The target is a NUDIX domain-containing protein from Mycoplasma, and the sequence shown may be just one domain of it. The binding site spans several strands, a helix and nearby loops. The starting binder is a 66-residue miniprotein with three helices and a tail.

Target sequence: MQEYSRGAVIFKKFKSGYKVLLIKQINGNWGFPKGHMEDNETDYDTAKREIFEETSLTEVKLFDYSYESNYQLANGNNKNVKYFLAYDYGKKQPRKQESELLKLRYYPISRAINVLTFKTSKQILKNAWIDFKKCTIS

Starting binder: DDEEVKEVLELIKFVLGNTKSLKIQVALLMEIFDRYDGNEKVHKILNEVMEKVEDAAEAEGDDEPQ

Computed backbone of the complex, before any changes:
Amino acid sequence: MQEYSRGAVIFKKFKSGYKVLLIKQINGNWGFPKGHMEDNETDYDTAKREIFEETSLTEVKLFDYSYESNYQLANGNNKNVKYFLAYDYGKKQPRKQESELLKLRYYPISRAINVLTFKTSKQILKNAWIDFKKCTIS
Amino acid sequence: DDEEVKEVLELIKFVLGNTKSLKIQVALLMEIFDRYDGNEKVHKILNEVMEKVEDAAEAEGDDEPQ
Repeated sequence: MQEYSRGAVIFKKFKSGYKVLLIKQINGNWGFPKGHMEDNETDYDTAKREIFEETSLTEVKLFDYSYESNYQLANGNNKNVKYFLAYDYGKKQPRKQESELLKLRYYPISRAINVLTFKTSKQILKNAWIDFKKCTIS
Repeated sequence: DDEEVKEVLELIKFVLGNTKSLKIQVALLMEIFDRYDGNEKVHKILNEVMEKVEDAAEAEGDDEPQ
């Protein structure tokens, strides 16, 4: 069976510089906001819904860049994860989904690389940052 | 790699004991990350310490979005 999850690498500008939004799951792992695709959702529908559910953010721009990973779950299912490049252009602070997350925090990029639990997530962040600079920073 | 862990614990104690500036603590702890690159035990310890320092810094509230 094939499972799908969608989420985003969300950047935001602070006075100190750009930061990326990370979540700490109940199992202690740090990653990006994401969740399972539901019936009849597009990739964008799932990403937007999961961003809202986990972070309360609604003012997020999704770009046409995305980053995929594929792996096998312990139950034998295959999983496809896609993260969209995104930017939080709102003024509201994100609020974590209390039942699912231990922490929700914007980190400076260099620190976020060390915070992320998995090497694949670290590489996704590096690639997303390169693409973000191409799109937005001149 | 018990020797590197012992060294890092002493460095952490030094950083936390010689300044109350959370910003300086974060900067110095990041230097230790770089010095011990590739040592997963050290990085795990540093991440745990850093998270506590970061929690304290967030409670004080200092960086604002543009």

All structures and binding effects here are computed rather than measured, so they may be mistaken. Each step edits the best binder so far, called the baseline. Edited positions belong to the binder, and the residues they touch belong to the target.

## Step 1

Problem: Binder E51 forms salt bridges with target K24 and K103, D55 with K103 and R105, and E58 with R105. In the tail, P65 rests against K12 and F14. What do E51K, D55T, E58R and P65E do together?

Solution: The variant is far inferior by the score and is discarded. It has no reliable pose. Replacing three acids, two of them with bases, probably turns attraction to this positive patch into repulsion.

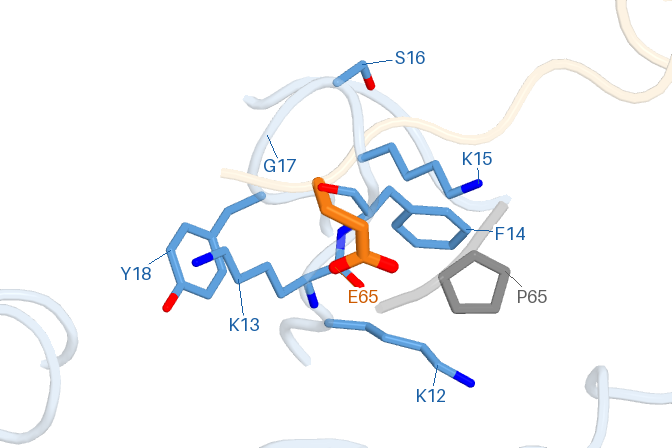
P65E overlaid on the baseline pose near target K12 to Y18, with the old side chain gray, the new one orange and target residues blue. In every panel, a dashed line is a polar contact in that particular model; the text follows the consensus of the predictions, so the two can differ.

## Step 2

Problem: Tail residue D63 touches F14, hydrogen-bonds to S16 and pairs with K19. How does the longer acid of D63E fare?

Solution: Predicted affinity is about unchanged, and the baseline stays. E63 keeps those partners and adds a hydrogen bond to the K15 backbone, while neighboring E64 loses its packing and backbone bond with K15. The gain and loss may cancel.

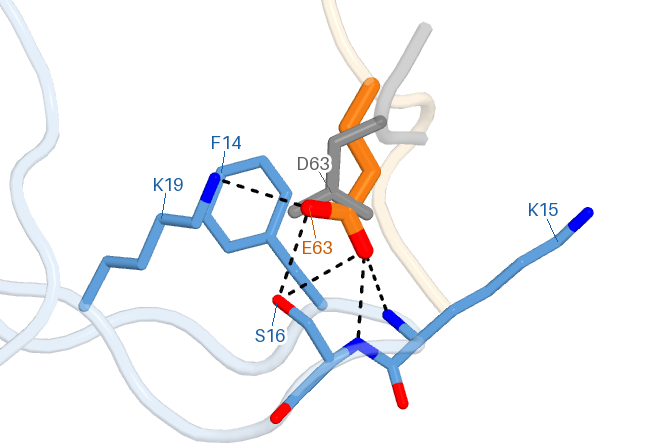
D63E beside target F14, K15, S16 and K19.

## Step 3

Problem: F33 lies against N114, and M50 against R111. E54 forms salt bridges with R105 and R111 and both touches and hydrogen-bonds to Y107, while D63 holds S16 and K19. What follows from F33T, M50N, E54K and D63S?

Solution: The predicted effect is strongly negative, with no dependable pose, so the edits are dropped. A lysine between two target arginines is a likely cause, though the smaller side chains at 33 and 50 may also cost packing.

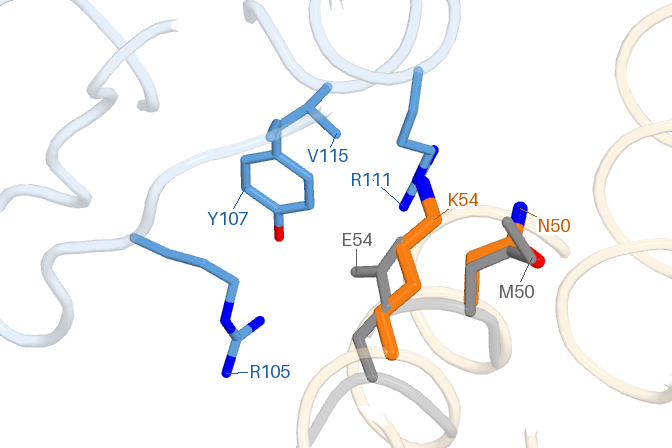
E54K and M50N overlaid on the baseline pose near target R105, Y107 and R111.

## Step 4

Problem: N47 hydrogen-bonds to R111 and the N114 backbone. E51 pairs with K24 and K103, and E58 with R105. What happens with N47P, E51Y and E58Y?

Solution: This is a much poorer predicted binder, and it is set aside. The binder finds no convincing placement. Tyrosines cannot form salt bridges, and proline may distort helix 3, so any of the edits could be responsible.

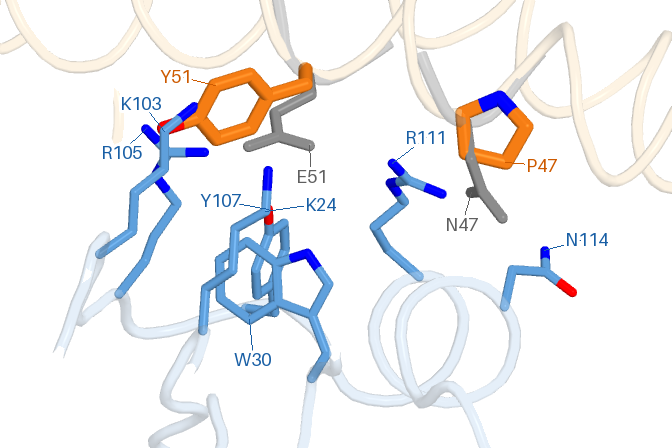
E51Y and N47P overlaid on the baseline pose near target K24, K103, R111 and N114.

## Step 5

Problem: V42, in helix 3, has no steady contact with the target. Does V42A matter?

Solution: The edit is predicted to be harmless but brings no gain, so it is not kept. A42 is also away from the interface, and alanine generally suits a helix.

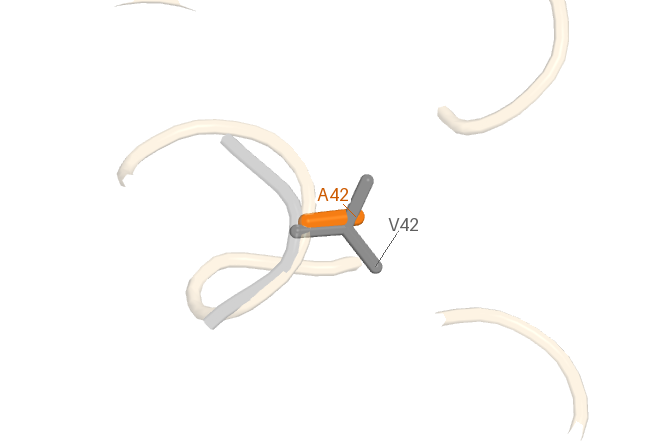
V42A, with no target residue close enough to draw.

## Step 6

Problem: N47 bonds to R111 and N114, E54 engages R105, Y107 and R111, and P65 touches K12 and F14. How do N47T, E54L and P65W change the prediction?

Solution: Predicted affinity is far lower, and the baseline stands. The pose becomes uncertain. Leucine can supply neither the charge nor the hydrogen bonding of E54, and threonine may be too short to replace N47, but these effects are not separated.

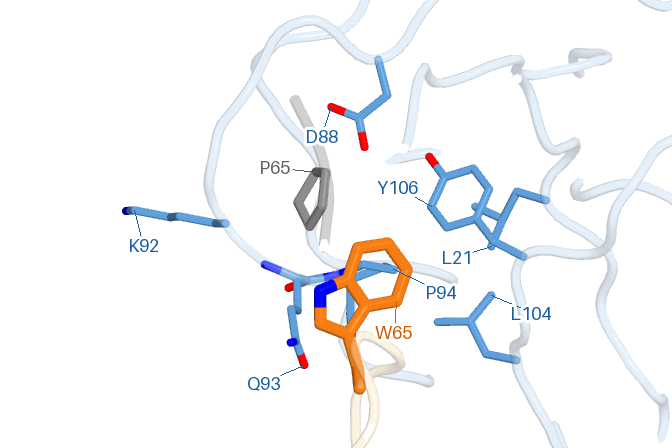
P65W overlaid on the baseline pose near target Q93, P94, L104 and Y106.

## Step 7

Problem: D1, the binder's first residue, has no lasting target contact. What does removing its charge with D1N do?

Solution: The variant is about level by the score and is not adopted. N1 also stays clear of the target, which probably explains the indifference.

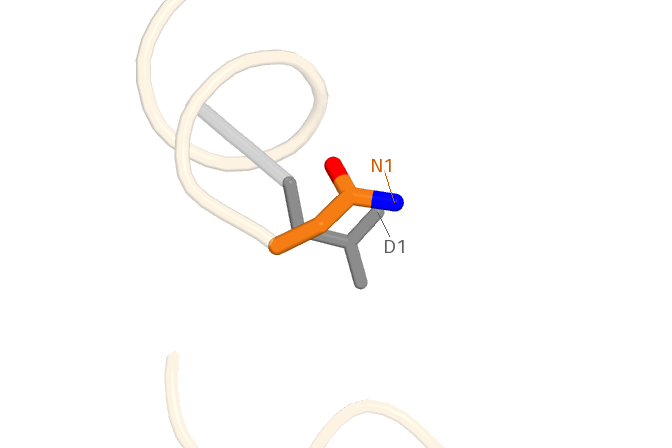
D1N, with no target residue in range.

## Step 8

Problem: F33 and M50 lean on N114 and R111, respectively. D63 and P65 hold the tail against K12, F14, S16 and K19. What comes of F33H, M50D, D63P and P65Y?

Solution: The set is predicted to be very harmful and is discarded. No trustworthy pose emerges. An acid near R111 might seem attractive, but aspartate lacks methionine's reach and nonpolar surface. The other edits could matter as much.

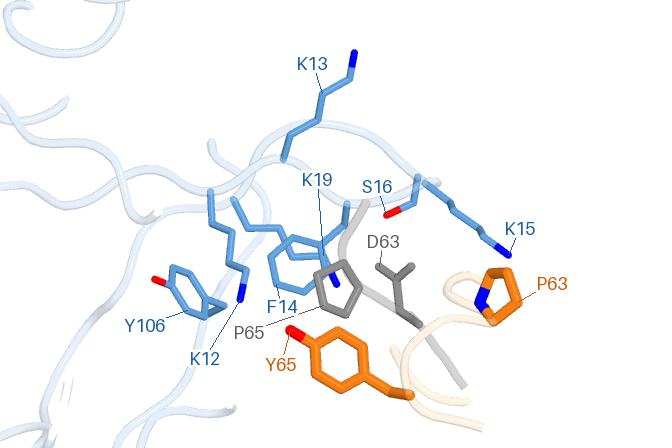
D63P and P65Y near target K12, F14, S16 and K19.

## Step 9

Problem: D55, in helix 3, pairs with both K103 and R105. What is the effect of D55G alone?

Solution: Predicted affinity falls steeply, so D55 stays. This single edit leaves the binder without a reliable pose. Glycine removes the charged side chain and tends to loosen helices, and both effects may contribute.

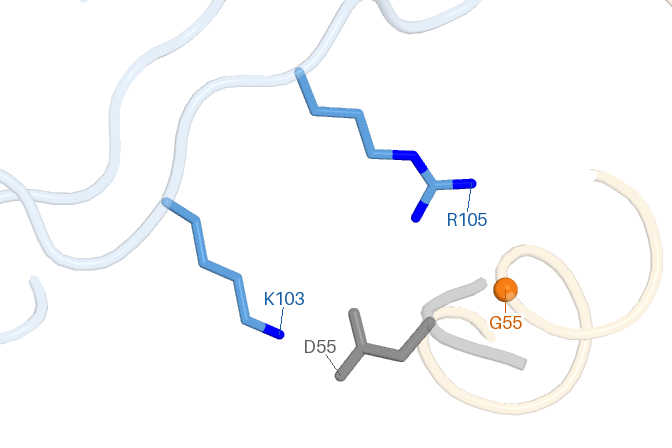
D55G beside target K103 and R105.

## Step 10

Problem: N47 hydrogen-bonds to R111 and the backbone of N114. How does N47W compare?

Solution: It is far inferior by the score and is not kept. No well-defined complex is predicted. Tryptophan probably crowds this spot, and it cannot both donate and accept hydrogen bonds as the small amide does.

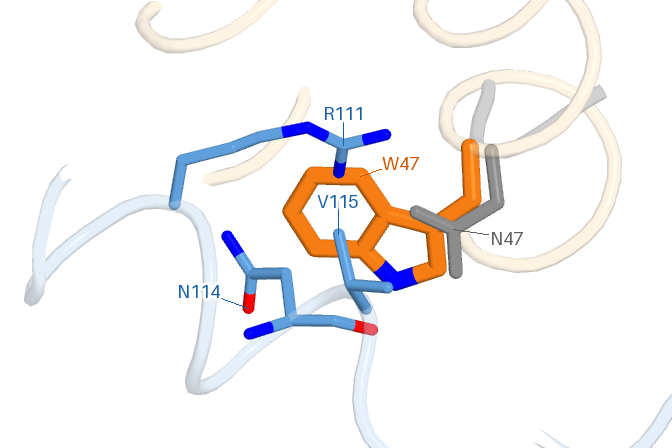
N47W overlaid on the baseline pose near target R111, N114 and V115.

## Step 11

Problem: F33 touches N114, while E51 and D55 share K103 and also pair with K24 and R105, respectively. What do F33R, E51Q and D55H do?

Solution: Their predicted effect is sharply negative, the pose is unresolved, and the baseline remains. Polar replacements for the acids may be insufficient without negative charge. R33 also adds positive charge facing an already basic site.

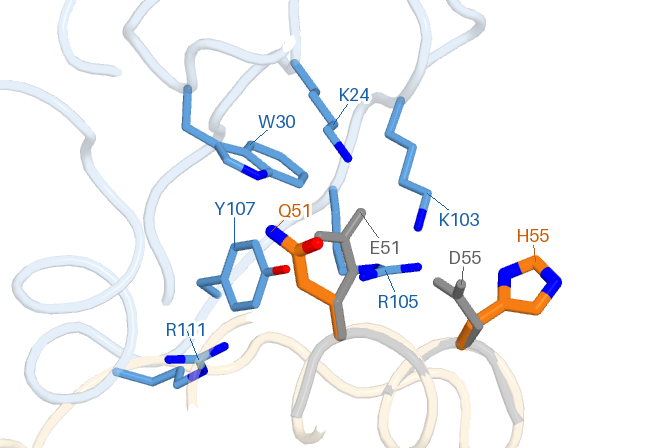
E51Q and D55H overlaid on the baseline pose near target K24, K103 and R105.

## Step 12

Problem: D1, V26 in helix 2 and E40 in helix 3 all lack steady target contacts. What results from D1N, V26I and E40P?

Solution: The variant is a better predicted binder and becomes the baseline. None of the new residues engages the target, so contacts do not explain the gain. D1N alone made little difference, which points tentatively to the other edits. Isoleucine might improve internal packing, and proline can suit the start of a helix.

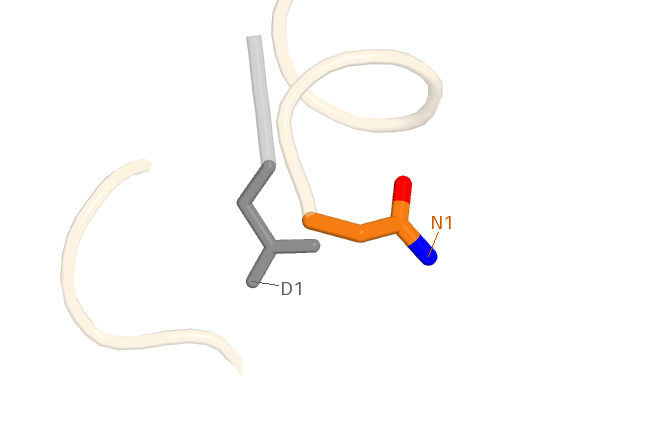
D1N, with no target residue nearby to show.

## Step 13

Problem: In the tail, D63 holds F14, S16 and K19, E64 makes a backbone hydrogen bond with K15, P65 touches K12 and F14, and Q66 lies along K13 to K15. What happens with D63S, E64A, P65A and Q66Y?

Solution: Predicted affinity hardly moves, and the baseline is retained. S63 only grazes K19, and the alanines make no steady contact. Y66 settles against Y107, P108 and R111, hydrogen-bonding to the last. The tail seems able to trade one resting place for another.

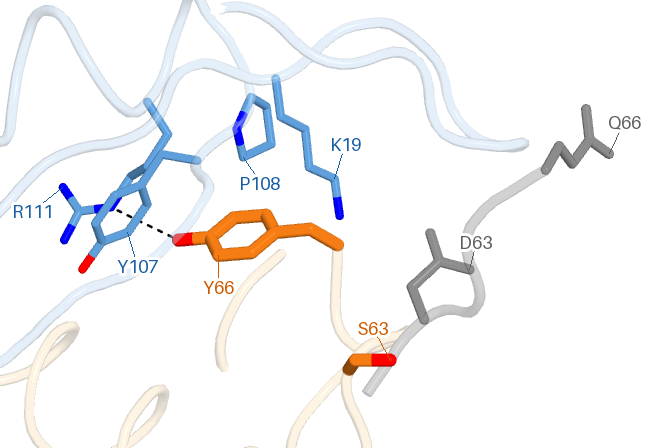
Q66Y and D63S near target K19, Y107, P108 and R111, with the old binder overlaid on the new pose.

## Step 14

Problem: E10 in helix 1 and L22, E31 and I32 in helix 2 make no steady contact with the target. How do E10A, L22P, E31K and I32V fare?

Solution: They are predicted to be helpful as a group, and all are carried forward. The new residues also stay off the interface. An effect on the binder's own fold is possible, but the contacts offer no explanation.

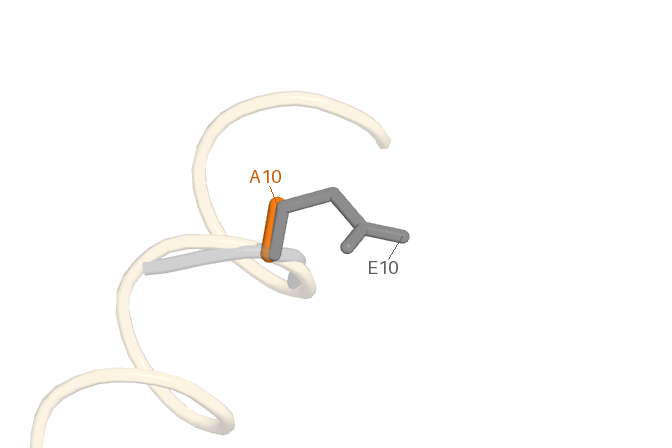
E10A, with no target residue within drawing distance.

## Step 15

Problem: P65 sits against K12 and F14. What does an aromatic ring here, through P65F, do?

Solution: The variant is superior by the score and becomes the baseline. F65 itself only brushes R105, but the tail rearranges. D63 gives up its packing on F14, its S16 side-chain bond and its K19 salt bridge, while E64 gains hydrogen bonds to S16 and K19. In helix 3, D55 now also packs against K103. The benefit probably comes from this repositioning more than from the ring's own contact.

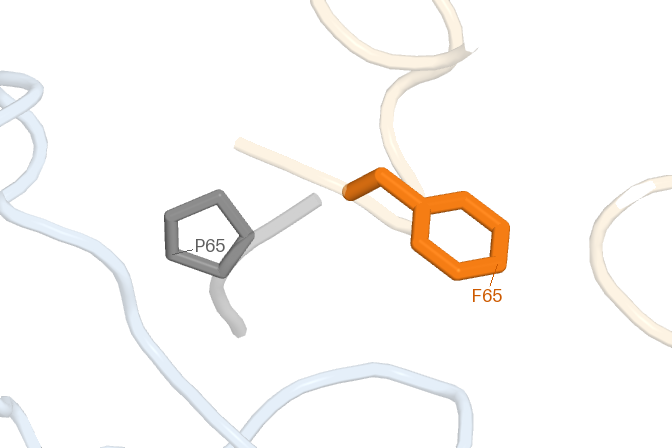
P65F with the old binder overlaid on the new pose and no target residue close enough to draw.

## Step 16

Problem: M30 and M50 both lie against R111, and E58 pairs with R105. Q66 now hydrogen-bonds to Q93 and the Y106 backbone. What follows from M30F, M50E, E58P and Q66W?

Solution: Predicted affinity is much lower, and the edits are dropped. The binder has no credible pose. Proline removes a salt bridge and may disrupt helix 3, while replacing both methionines could spoil the fit around R111.

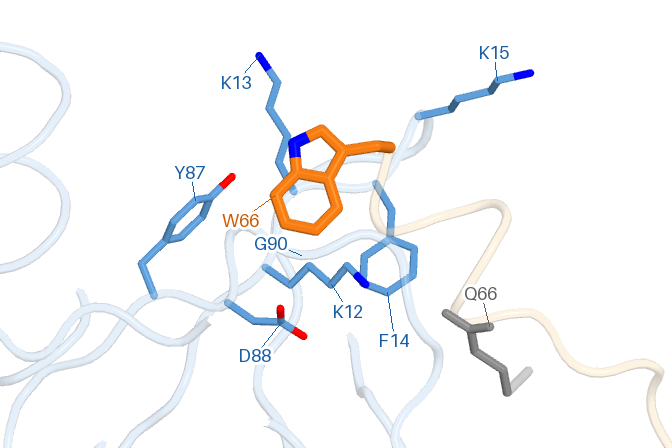
Q66W overlaid on the baseline pose near target K12 to K15, Y87 and D88.

## Step 17

Problem: M50 touches R111. E51 pairs with K24 and K103 and now also rests on W30, while E64 holds S16 and K19. What do M50F, E51D and E64K do?

Solution: The result is a far poorer predicted binder, with no settled pose, and it is not adopted. D51 keeps the charge but may fall short of the lysines. Alternatively, K64 may repel K19, or the rigid F50 may fit badly.

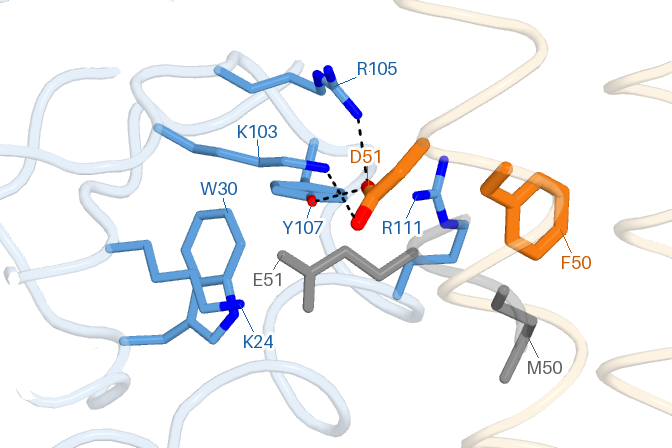
E51D and M50F near target K24, W30, K103 and R111.

## Step 18

Problem: K31 has no steady target contact, F33 lies against N114, and F65 just reaches R105. What is the effect of K31E, F33Y and F65P?

Solution: The predicted effect is negative, so the baseline holds. E31 stays off the target, Y33 still touches N114, and M30 gains contact with S110. P65 returns to K12 and F14, and D63 to F14 and S16. E64 loses its hydrogen bonds to S16 and K19, and D55 its packing on K103. This largely reverses step 15, making F65P the likeliest cause, though it is not isolated here.

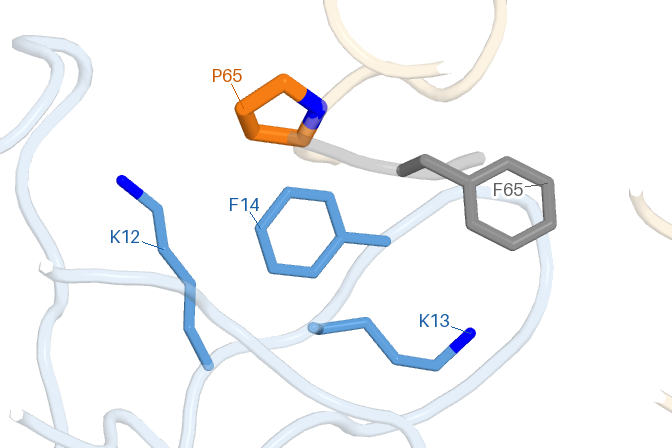
F65P near target K12, K13 and F14, with the old binder overlaid on the new pose.

## Step 19

Problem: D55 now packs against K103 as well as pairing with K103 and R105. How does D55G fare on this baseline?

Solution: It is predicted to be severely harmful and is discarded. As in step 9, no reliable pose remains, so the intervening edits apparently cannot make up for glycine here.

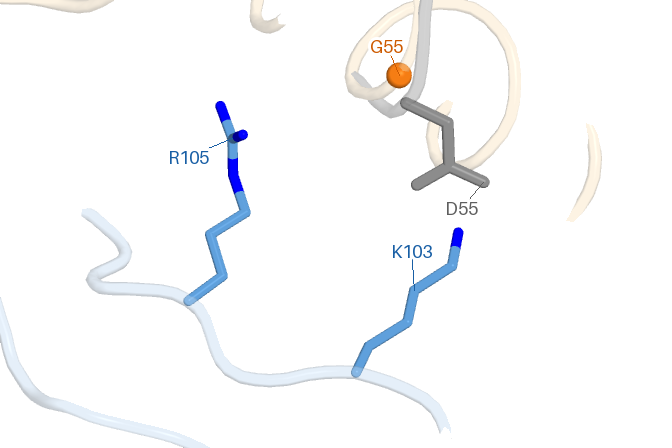
D55G next to target K103 and R105.

## The resulting design

The best design comes from step 15 and carries D1N, E10A, L22P, V26I, E31K, I32V, E40P and P65F. It is a far better predicted binder than the start, with a confidently modelled interface.

Final binder: NDEEVKEVLALIKFVLGNTKSPKIQIALLMKVFDRYDGNPKVHKILNEVMEKVEDAAEAEGDDEFQ

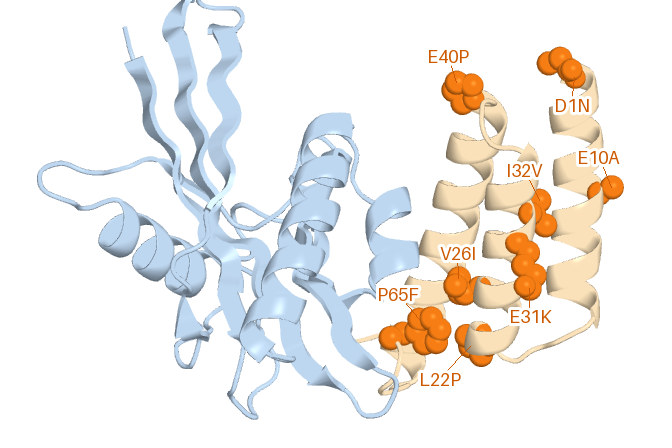
The whole final complex, with the target pale blue, the binder pale orange and side chains that differ from the start as orange spheres.

## What the target wants

The predictions favor an acidic face on binder helix 3, with E51, E54, D55 and E58 meeting target K24, K103, R105 and R111. Beside it they favor a small hydrogen-bonding side chain at 47, and nonpolar packing from M30 and M50 on target R111 and from F33 on target N114. Only D55 and N47 are tested alone among these, so the case for the others rests on contacts and combined edits.

The tail is more adaptable. The predictions prefer phenylalanine to proline at 65, with E64 reaching target S16 and K19, and Q66 reaching Q93 and Y106. Some edits away from the interface also raise predicted affinity, for reasons the contacts leave open.

The changes to avoid, by these predictions, are glycine at 55, tryptophan at 47, and combinations that neutralize or reverse the acidic face or put proline at its contact positions.